# Reading a nanobody's interface with a VapC toxin

The surface this nanobody covers is mostly helical, with a patch of phenylalanine and isoleucine side chains bordered by charged and polar ones. It belongs to the target, a VapC family toxin from a type II toxin-antitoxin system of Spirochaetia.

Target sequence: MIKYQNGILVDTSVWIDFFNNKYSVHANLLESFIKNNEKIFICPVIYQEILQGIKDDKKFKEIRNIILSFNILNDNIMIITNEAINLYRDLRKKGVTIRKSVDCLIASYSIINDLHLFFIDKDFENISKNTKIKIITT

Starting nanobody: QVQLVESGGGLVQVGGSLRLSCVVSGSISSGLFMGWYRQAPGKRREMVADINVTGRANYAGSVKGRFTISRDNAKKTSYLQMNNVKPEDTGVYYCRLHPSPYYWGQGTQVTVSS

Predicted starting complex, target first:
């Protein structure tokens, strides 16, 4: 049964847990999403973060081919970038510390595409408390 | 254009062994999960086993301890080793990828005889 009708943007931290074969709540939930045919999305910066750290060429090719079998968000770059700029400025005005500007970009992919963001990193919790981003809770 | 070709089925005696293979073509990857399902005459299709890309496997209770699933990611192939087979293992065995196109192939027939 599809629970997230528009789909799920899965952050790098969840993918890393899964590919490291961890028995974490997040890795197990990702497995469930995939087996239940939830729509899984990856944006370009997440694609980059997953793959750039893989040193073994065979593992790199295998993981790349798997990631490319999901839904890659490669449209509307300037619209999403503008949303990320506005999000960063708004959060700073509210006194929220943004450690990585790329987090606003990832959040903006989720907002513009009306996706749920699935993550481990607590920086996204802070963003979610101050924005209209939809997140997956346990 | 993803194609899944099951093979290795046949007639096997109770208590015997059989090894099934599933080869994936037309896909750039072997899939995050490769799974085996079976359907006996007059019954619903049921999961038998699956295995993720890192080698973590899950089994239906009815086959746990008797069947072993494995995969070769480079060959885009899944294997189901069936040991100590029982009459209730008779059926058509299908493989599937996750995520995958929604369809089933012809499968491979396994018949367990006394």

Every structure and binding outcome here comes from computation, with nothing measured in the laboratory. Residues are numbered sequentially along each chain, without antibody numbering. Edits always belong to the binder, and each candidate is made from, and compared with, the best design so far.

## CDR1 and CDR3 on the target's helices

Binder Gly31 grazes target Ile66, while binder Ser100 and Pro101 make no steady contact. Does Gly31→Val/Ser100→Gly/Pro101→Arg leave binding unchanged?

Prediction: No, computed binding goes up, and all three edits are kept. The new residues hardly touch the target, but binder Ser30 gains a hydrogen bond to target Asn65 and packs against Ile66. The benefit may come indirectly, through loop shape.

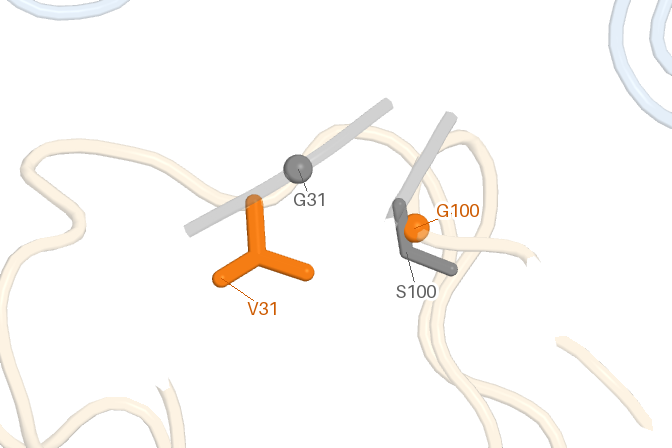
Gly31→Val/Ser100→Gly, with old side chains gray and new ones orange; target residues, blue in other close-ups, are too distant to be drawn. These views use one predicted model apiece and draw its polar contacts as dashes; the text follows the consensus of the predictions, so the two can differ.

Binder Leu32 rests on target Phe18, Ile34, Ile66 and Phe70, and binder Phe33 on target Phe18, Glu31, Ile34 and Lys35. Binder Arg96 brushes target Asn37. If Leu32→Ser/Phe33→Val/Arg96→Ser were made, would you expect a stronger or weaker binder?

Prediction: Much weaker, with no reliable docking. Shrinking two hydrophobic side chains probably empties the center of the interface.

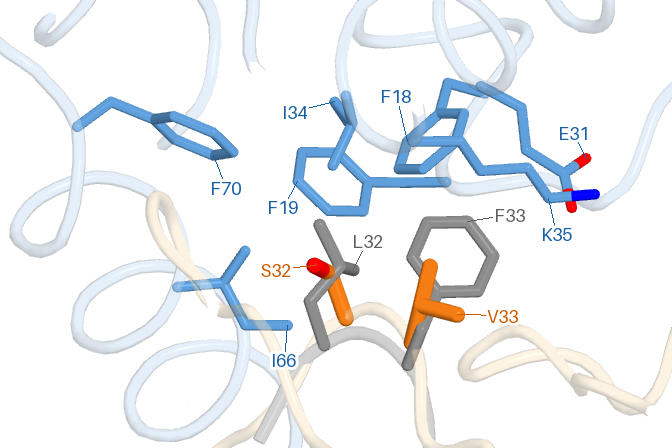
Leu32→Ser/Phe33→Val among target Phe18, Phe19, Glu31, Ile34, Lys35, Ile66 and Phe70.

Binder Ser29 lies against target Asn65, and binder His98 against target Lys35. Suppose you are considering ordering Ser29→Leu/His98→Thr: should it bind better or worse than the best design so far?

Prediction: Better; modelled binding improves, and both edits are carried forward. Each new residue keeps the same partner, and binder Thr54 gains a hydrogen bond to the backbone of target Phe19. The contacts do not reveal which edit helps.

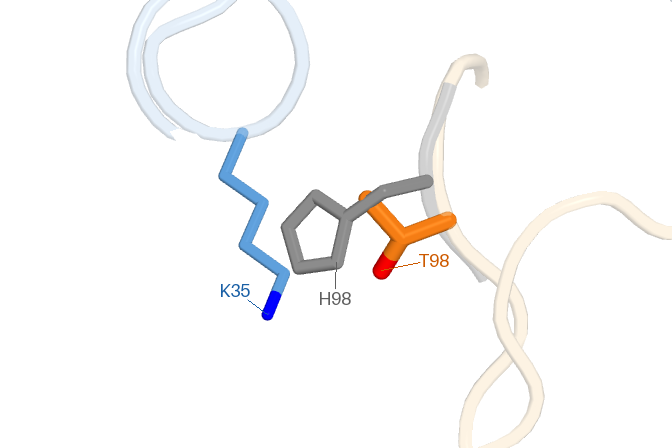
His98→Thr beside target Lys35.

Binder Leu29 touches target Asn65, and binder Leu32 now sits on target Phe18, Ile34 and Ile66. Does Leu29→Lys/Leu32→Ser leave binding unchanged?

Prediction: No, expected binding falls sharply, and the binder finds no dependable position. Both candidates with Ser32 behave this way, suggesting that a small polar group suits this greasy patch poorly.

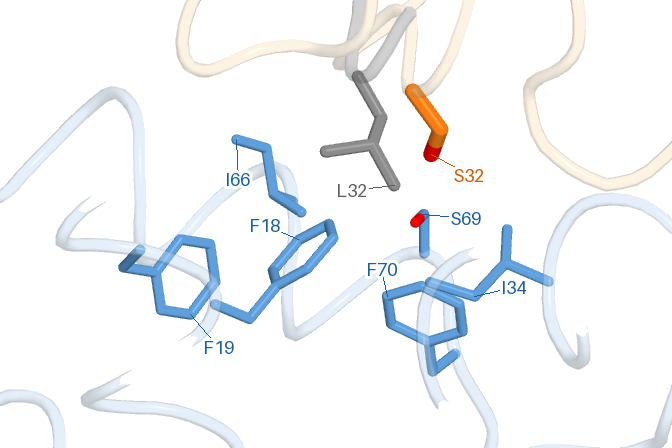
Leu32→Ser among target Phe18, Phe19, Ile34, Ile66, Ser69 and Phe70.

## Around the hydrophobic patch

Binder Asn58 hydrogen-bonds to target Glu31, and binder Pro99 packs against target Ile34. Would Asn58→Asp/Pro99→Leu make a stronger or weaker binder?

Prediction: Far weaker, and the modelled arrangement is uncertain. Aspartate would bring negative charge toward target Glu31, already close to binder Asp50, while losing proline could loosen CDR3. Either might be responsible.

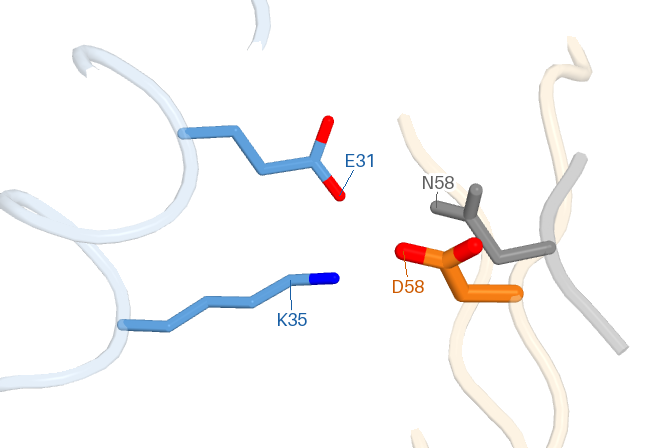
Asn58→Asp near target Glu31 and Lys35.

Binder Asn52 and Thr54 both hydrogen-bond to target Asn21. The threonine also packs on target Phe19 and bonds to its backbone. Would an order for Asn52→Gln/Thr54→Trp bring a better or worse binder?

Prediction: Worse; computed binding drops. Gln52 reaches target Phe18, and Trp54 spreads across target Phe19, Lys59, Glu62, Ile63 and Ile66. That wider contact may not repay the loss of both side-chain hydrogen bonds to Asn21.

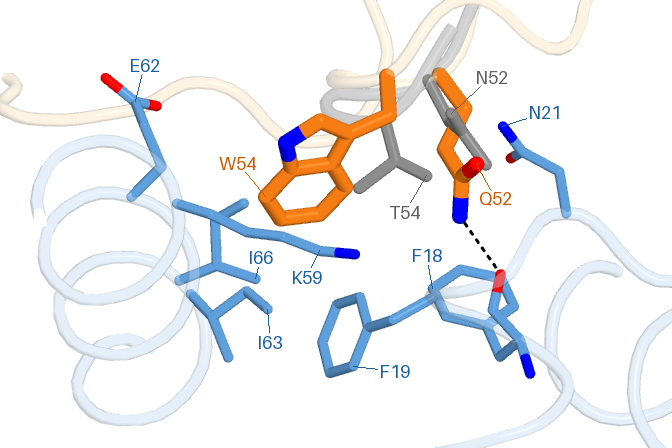
Asn52→Gln/Thr54→Trp with target Phe18, Phe19, Asn21, Lys59, Glu62, Ile63 and Ile66.

Binder Val31 grazes target Ile66, binder Leu32 covers target Phe18, Ile34 and Ile66, and binder Thr98 meets target Lys35. Does Val31→Tyr/Leu32→Met/Thr98→Tyr leave binding unchanged?

Prediction: No, predicted binding goes down steeply, leaving no trustworthy complex. Two added aromatic rings may crowd the interface, or flexible methionine may fit less well than leucine.

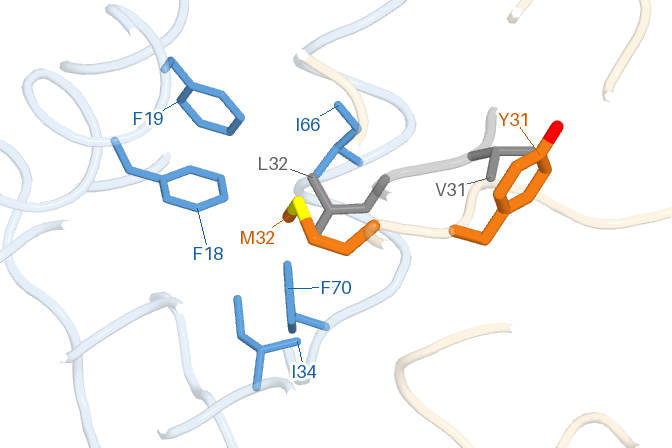
Val31→Tyr/Leu32→Met near target Phe18, Phe19, Ile34, Ile66 and Phe70.

Binder Pro99, in CDR3, leans on target Ile34. With Pro99→Asn alone, would you call the result stronger or weaker?

Prediction: Weaker. Asn99 moves to target Ser69, which also gains a hydrogen bond from the backbone of binder Gly100. These polar contacts apparently cannot replace proline's hydrophobic packing and its restraint on the loop.

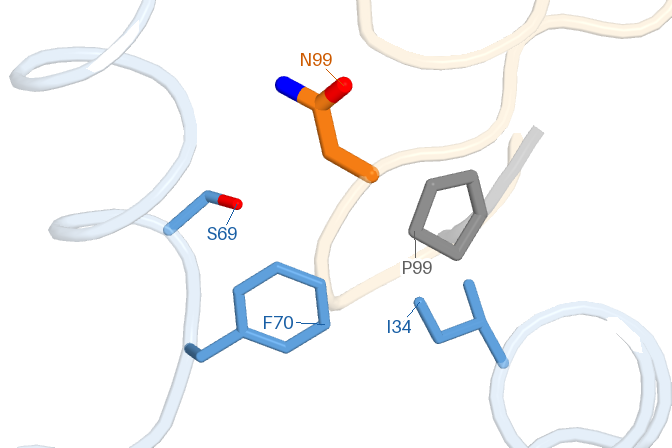
Pro99→Asn with target Ile34, Ser69 and Phe70.

Pro99→Ala replaces that same ring on target Ile34 with a methyl group. If you ordered it, should you expect better or worse binding?

Prediction: Much worse. Ala99 holds no steady contact. It gives up the ring without gaining asparagine's alternative partner, which may explain the larger loss.

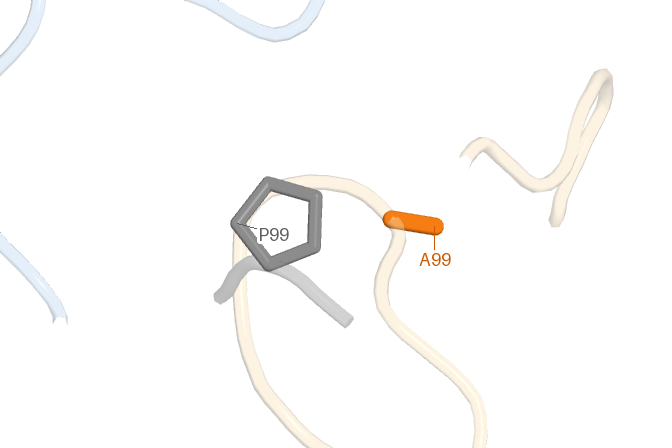
Pro99→Ala, with the old binder overlaid on the new pose and no target residue near enough to draw.

Binder Leu32 contacts target Phe18, Ile34 and Ile66. Binder Thr54 hydrogen-bonds to target Phe19 and Asn21, and binder Gly55 skims Asn21. Does Leu32→Trp/Thr54→Leu/Gly55→Ala leave binding unchanged?

Prediction: No, modelled binding declines greatly. Trp32 additionally reaches target Trp15 and Phe70, Leu54 packs on target Phe18 and Phe19 without hydrogen bonds, and Ala55 has no lasting contact. Binder Ser30 loses its bonds to target Glu62 and Asn65, so the extra bulk may displace CDR1.

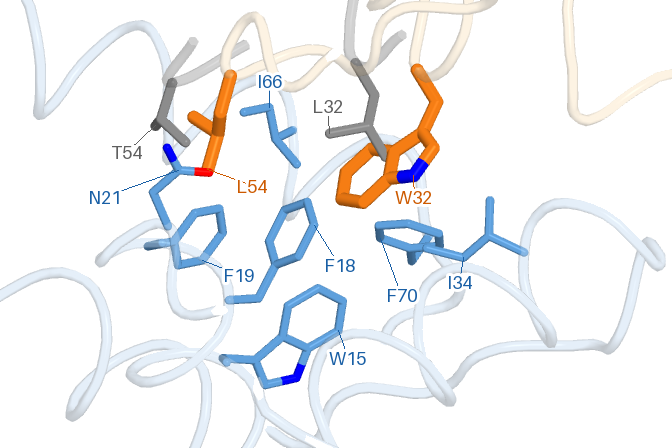
Leu32→Trp/Thr54→Leu among target Trp15, Phe18, Phe19, Asn21, Ile34, Ile66 and Phe70.

## The rim near target Asn65

Binder Leu29 rests on target Asn65, and binder Pro99 on target Ile34. If Leu29→Ser/Pro99→Asn were made, would binding be stronger or weaker?

Prediction: Weaker. Ser29 hydrogen-bonds to target Asn65, but binder Ser30 loses its own bond there, and Asn99 again shifts to target Ser69. Since Pro99→Asn alone already lowers predicted binding, serine's share is unclear.

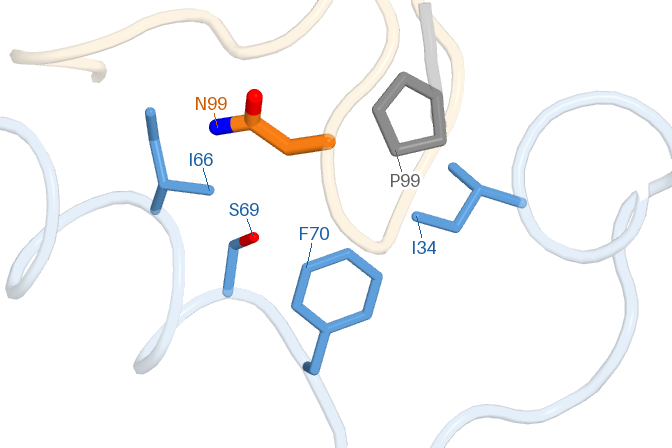
Pro99→Asn with target Ile34, Ile66, Ser69 and Phe70.

Target Asn65 is binder Leu29's only packing partner. Should an order of Leu29→Tyr bind better or worse than the best design so far?

Prediction: Worse; expected binding drops. Tyr29 still touches only Asn65, and binder Ser30 stops packing there. The ring seems to add bulk without finding useful surface.

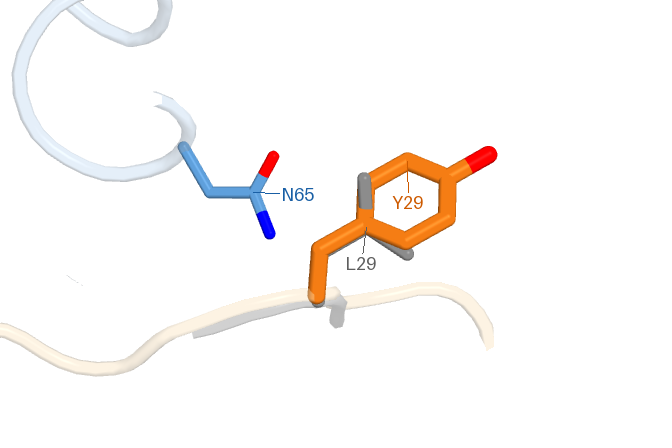
Leu29→Tyr beside target Asn65.

## CDR2 and its neighboring loops

Binder Asn52 forms a hydrogen bond with target Asn21. Does Asn52→Met leave binding unchanged?

Prediction: No, computed binding rises, and this becomes the best design so far. Met52 trades the bond for packing on target Phe18 and Phe19. A long, flexible side chain plausibly gains by covering these aromatic rings.

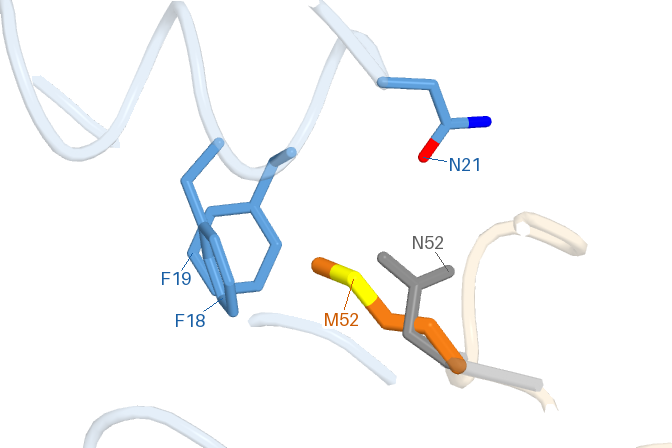
Asn52→Met with target Phe18, Phe19 and Asn21.

Binder Val53 lies against target Glu62. Would you call Val53→Phe a stronger or weaker binder?

Prediction: Weaker. Phe53 touches target Phe19, Glu62, Ile63 and Ile66, while Glu62 exchanges its hydrogen bond with binder Ser30 for one with binder Asn73. The ring may disturb a good local fit despite touching more of the target.

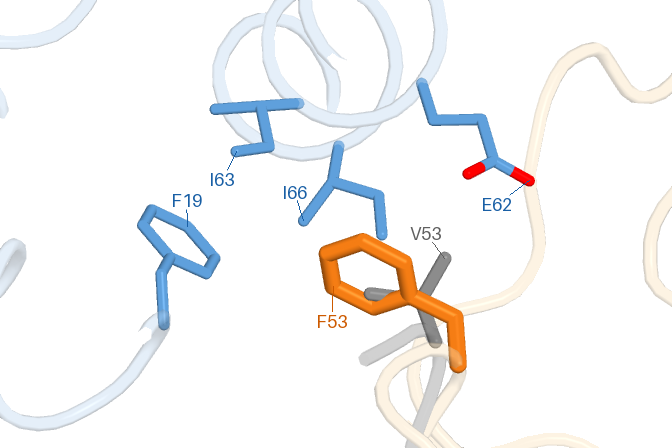
Val53→Phe among target Phe19, Glu62, Ile63 and Ile66.

Binder Leu32 packs against target Phe18, Ile34 and Ile66, and binder Arg101 just reaches target Asn37. Weighing an order for Leu32→Ile/Arg101→Ser, would you expect better or worse binding?

Prediction: Far worse. Ile32 touches target Ile66 and Phe70 but loses Phe18 and Ile34, and Ser101 makes no steady contact. Binder Ser30 also loses its hydrogen bonds to the target. Isoleucine branches closer to the backbone than leucine, so shape probably matters here, though the arginine's removal may contribute.

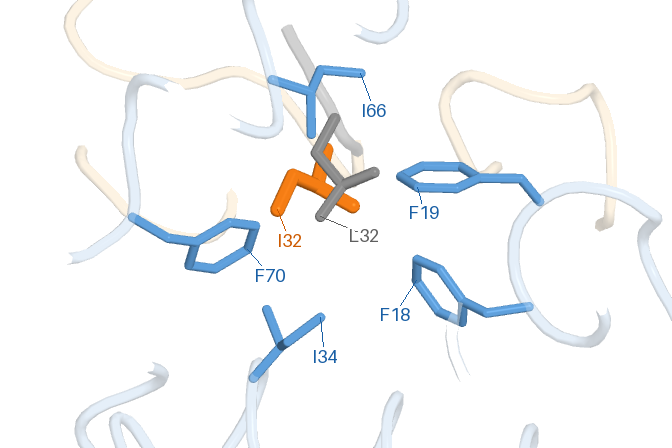
Leu32→Ile among target Phe18, Phe19, Ile34, Ile66 and Phe70.

Binder Met52 covers target Phe18 and Phe19, while binder Gly55 has no steady partner. Does Met52→Arg/Gly55→Asp leave binding unchanged?

Prediction: No, modelled binding goes up, and both edits stay. Arg52 packs on target Phe18, hydrogen-bonds to its backbone and to Asn21, and forms a salt bridge with target Glu31. Asp55 only grazes Asn21. Arginine's long stem and charged tip are the likelier cause, although it is not tried alone.

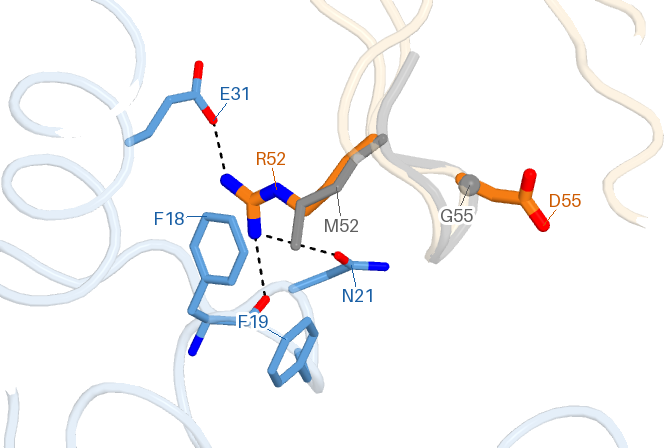
Met52→Arg/Gly55→Asp with target Phe18, Phe19, Asn21 and Glu31.

Binder Arg52 engages target Phe18, Asn21 and Glu31. Binder Val53 meets target Glu62, and binder Asn58 bonds to Glu31. Would Arg52→Asp/Val53→Pro/Asn58→Leu be stronger or weaker?

Prediction: Much weaker, with no convincing placement on the target. Glu31 would lose two polar partners and face a like charge, and proline could distort CDR2.

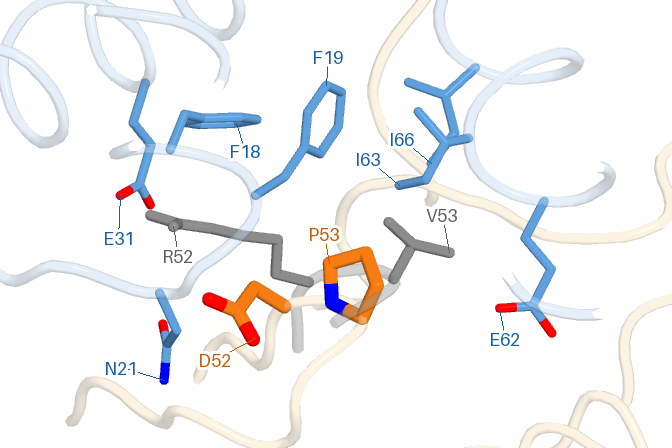
Arg52→Asp/Val53→Pro near target Phe18, Phe19, Asn21, Glu31, Glu62, Ile63 and Ile66.

Binder Leu29 contacts target Asn65, and binder Thr98 contacts target Lys35. If you ordered Leu29→Phe/Thr98→Ser, should it bind better or worse than the best design so far?

Prediction: Worse; computed binding falls. Phe29, like tyrosine earlier, finds only Asn65, and Ser98 loses touch with Lys35. Both the unhelpful ring and the missing methyl group may count.

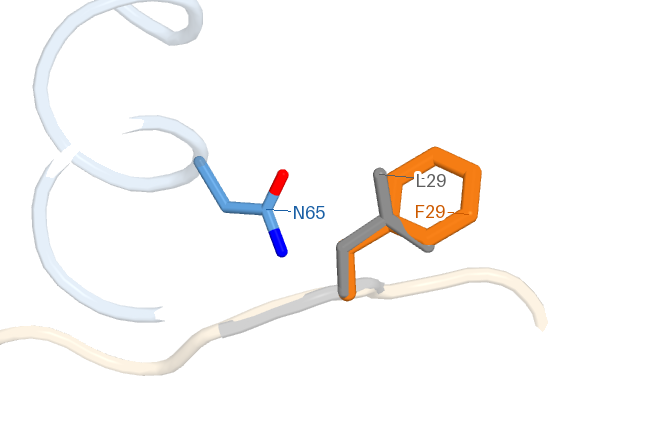
Leu29→Phe beside target Asn65.

## What this target wants

The best design overall differs from the start by Ser29→Leu/Gly31→Val/Asn52→Arg/Gly55→Asp/His98→Thr/Ser100→Gly/Pro101→Arg. It is predicted to bind far better, with a confidently modelled interface.

Final nanobody: QVQLVESGGGLVQVGGSLRLSCVVSGSILSVLFMGWYRQAPGKRREMVADIRVTDRANYAGSVKGRFTISRDNAKKTSYLQMNNVKPEDTGVYYCRLTPGRYYWGQGTQVTVSS

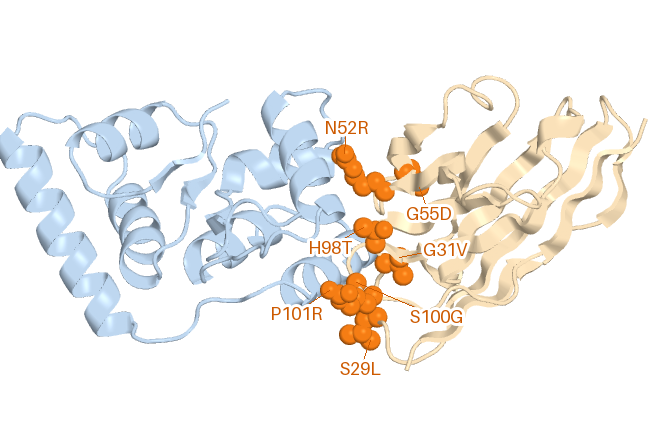
The final complex, with the target pale blue, the binder pale orange and side chains that differ from the start as orange spheres.

The predictions favor a closely fitted hydrophobic center: binder Leu32 on target Phe18, Ile34 and Ile66, binder Phe33 on target Phe18, and binder Pro99 on target Ile34. Every candidate that replaces Leu32 fares far worse, though always with other edits present. Single edits directly support proline at 99.

Around that center, they favor a long side chain at binder position 52 that reaches target Phe18, with arginine also pairing with Glu31. Binder Ser30 supplies hydrogen bonds to target Glu62 and Asn65, binder Thr54 to target Asn21, and binder Asn58 to target Glu31. Binder Asp50, bridging to target Lys35, and binder Arg56, bonding to target Lys22 and Asn28, are never varied.

At the rim, the predictions favor moderate size: binder Leu29, Val53 and Thr98. They argue against aromatic rings at binder positions 29 and 53 and, less directly, against bulky hydrophobic residues at 54 or added negative charge facing target Glu31.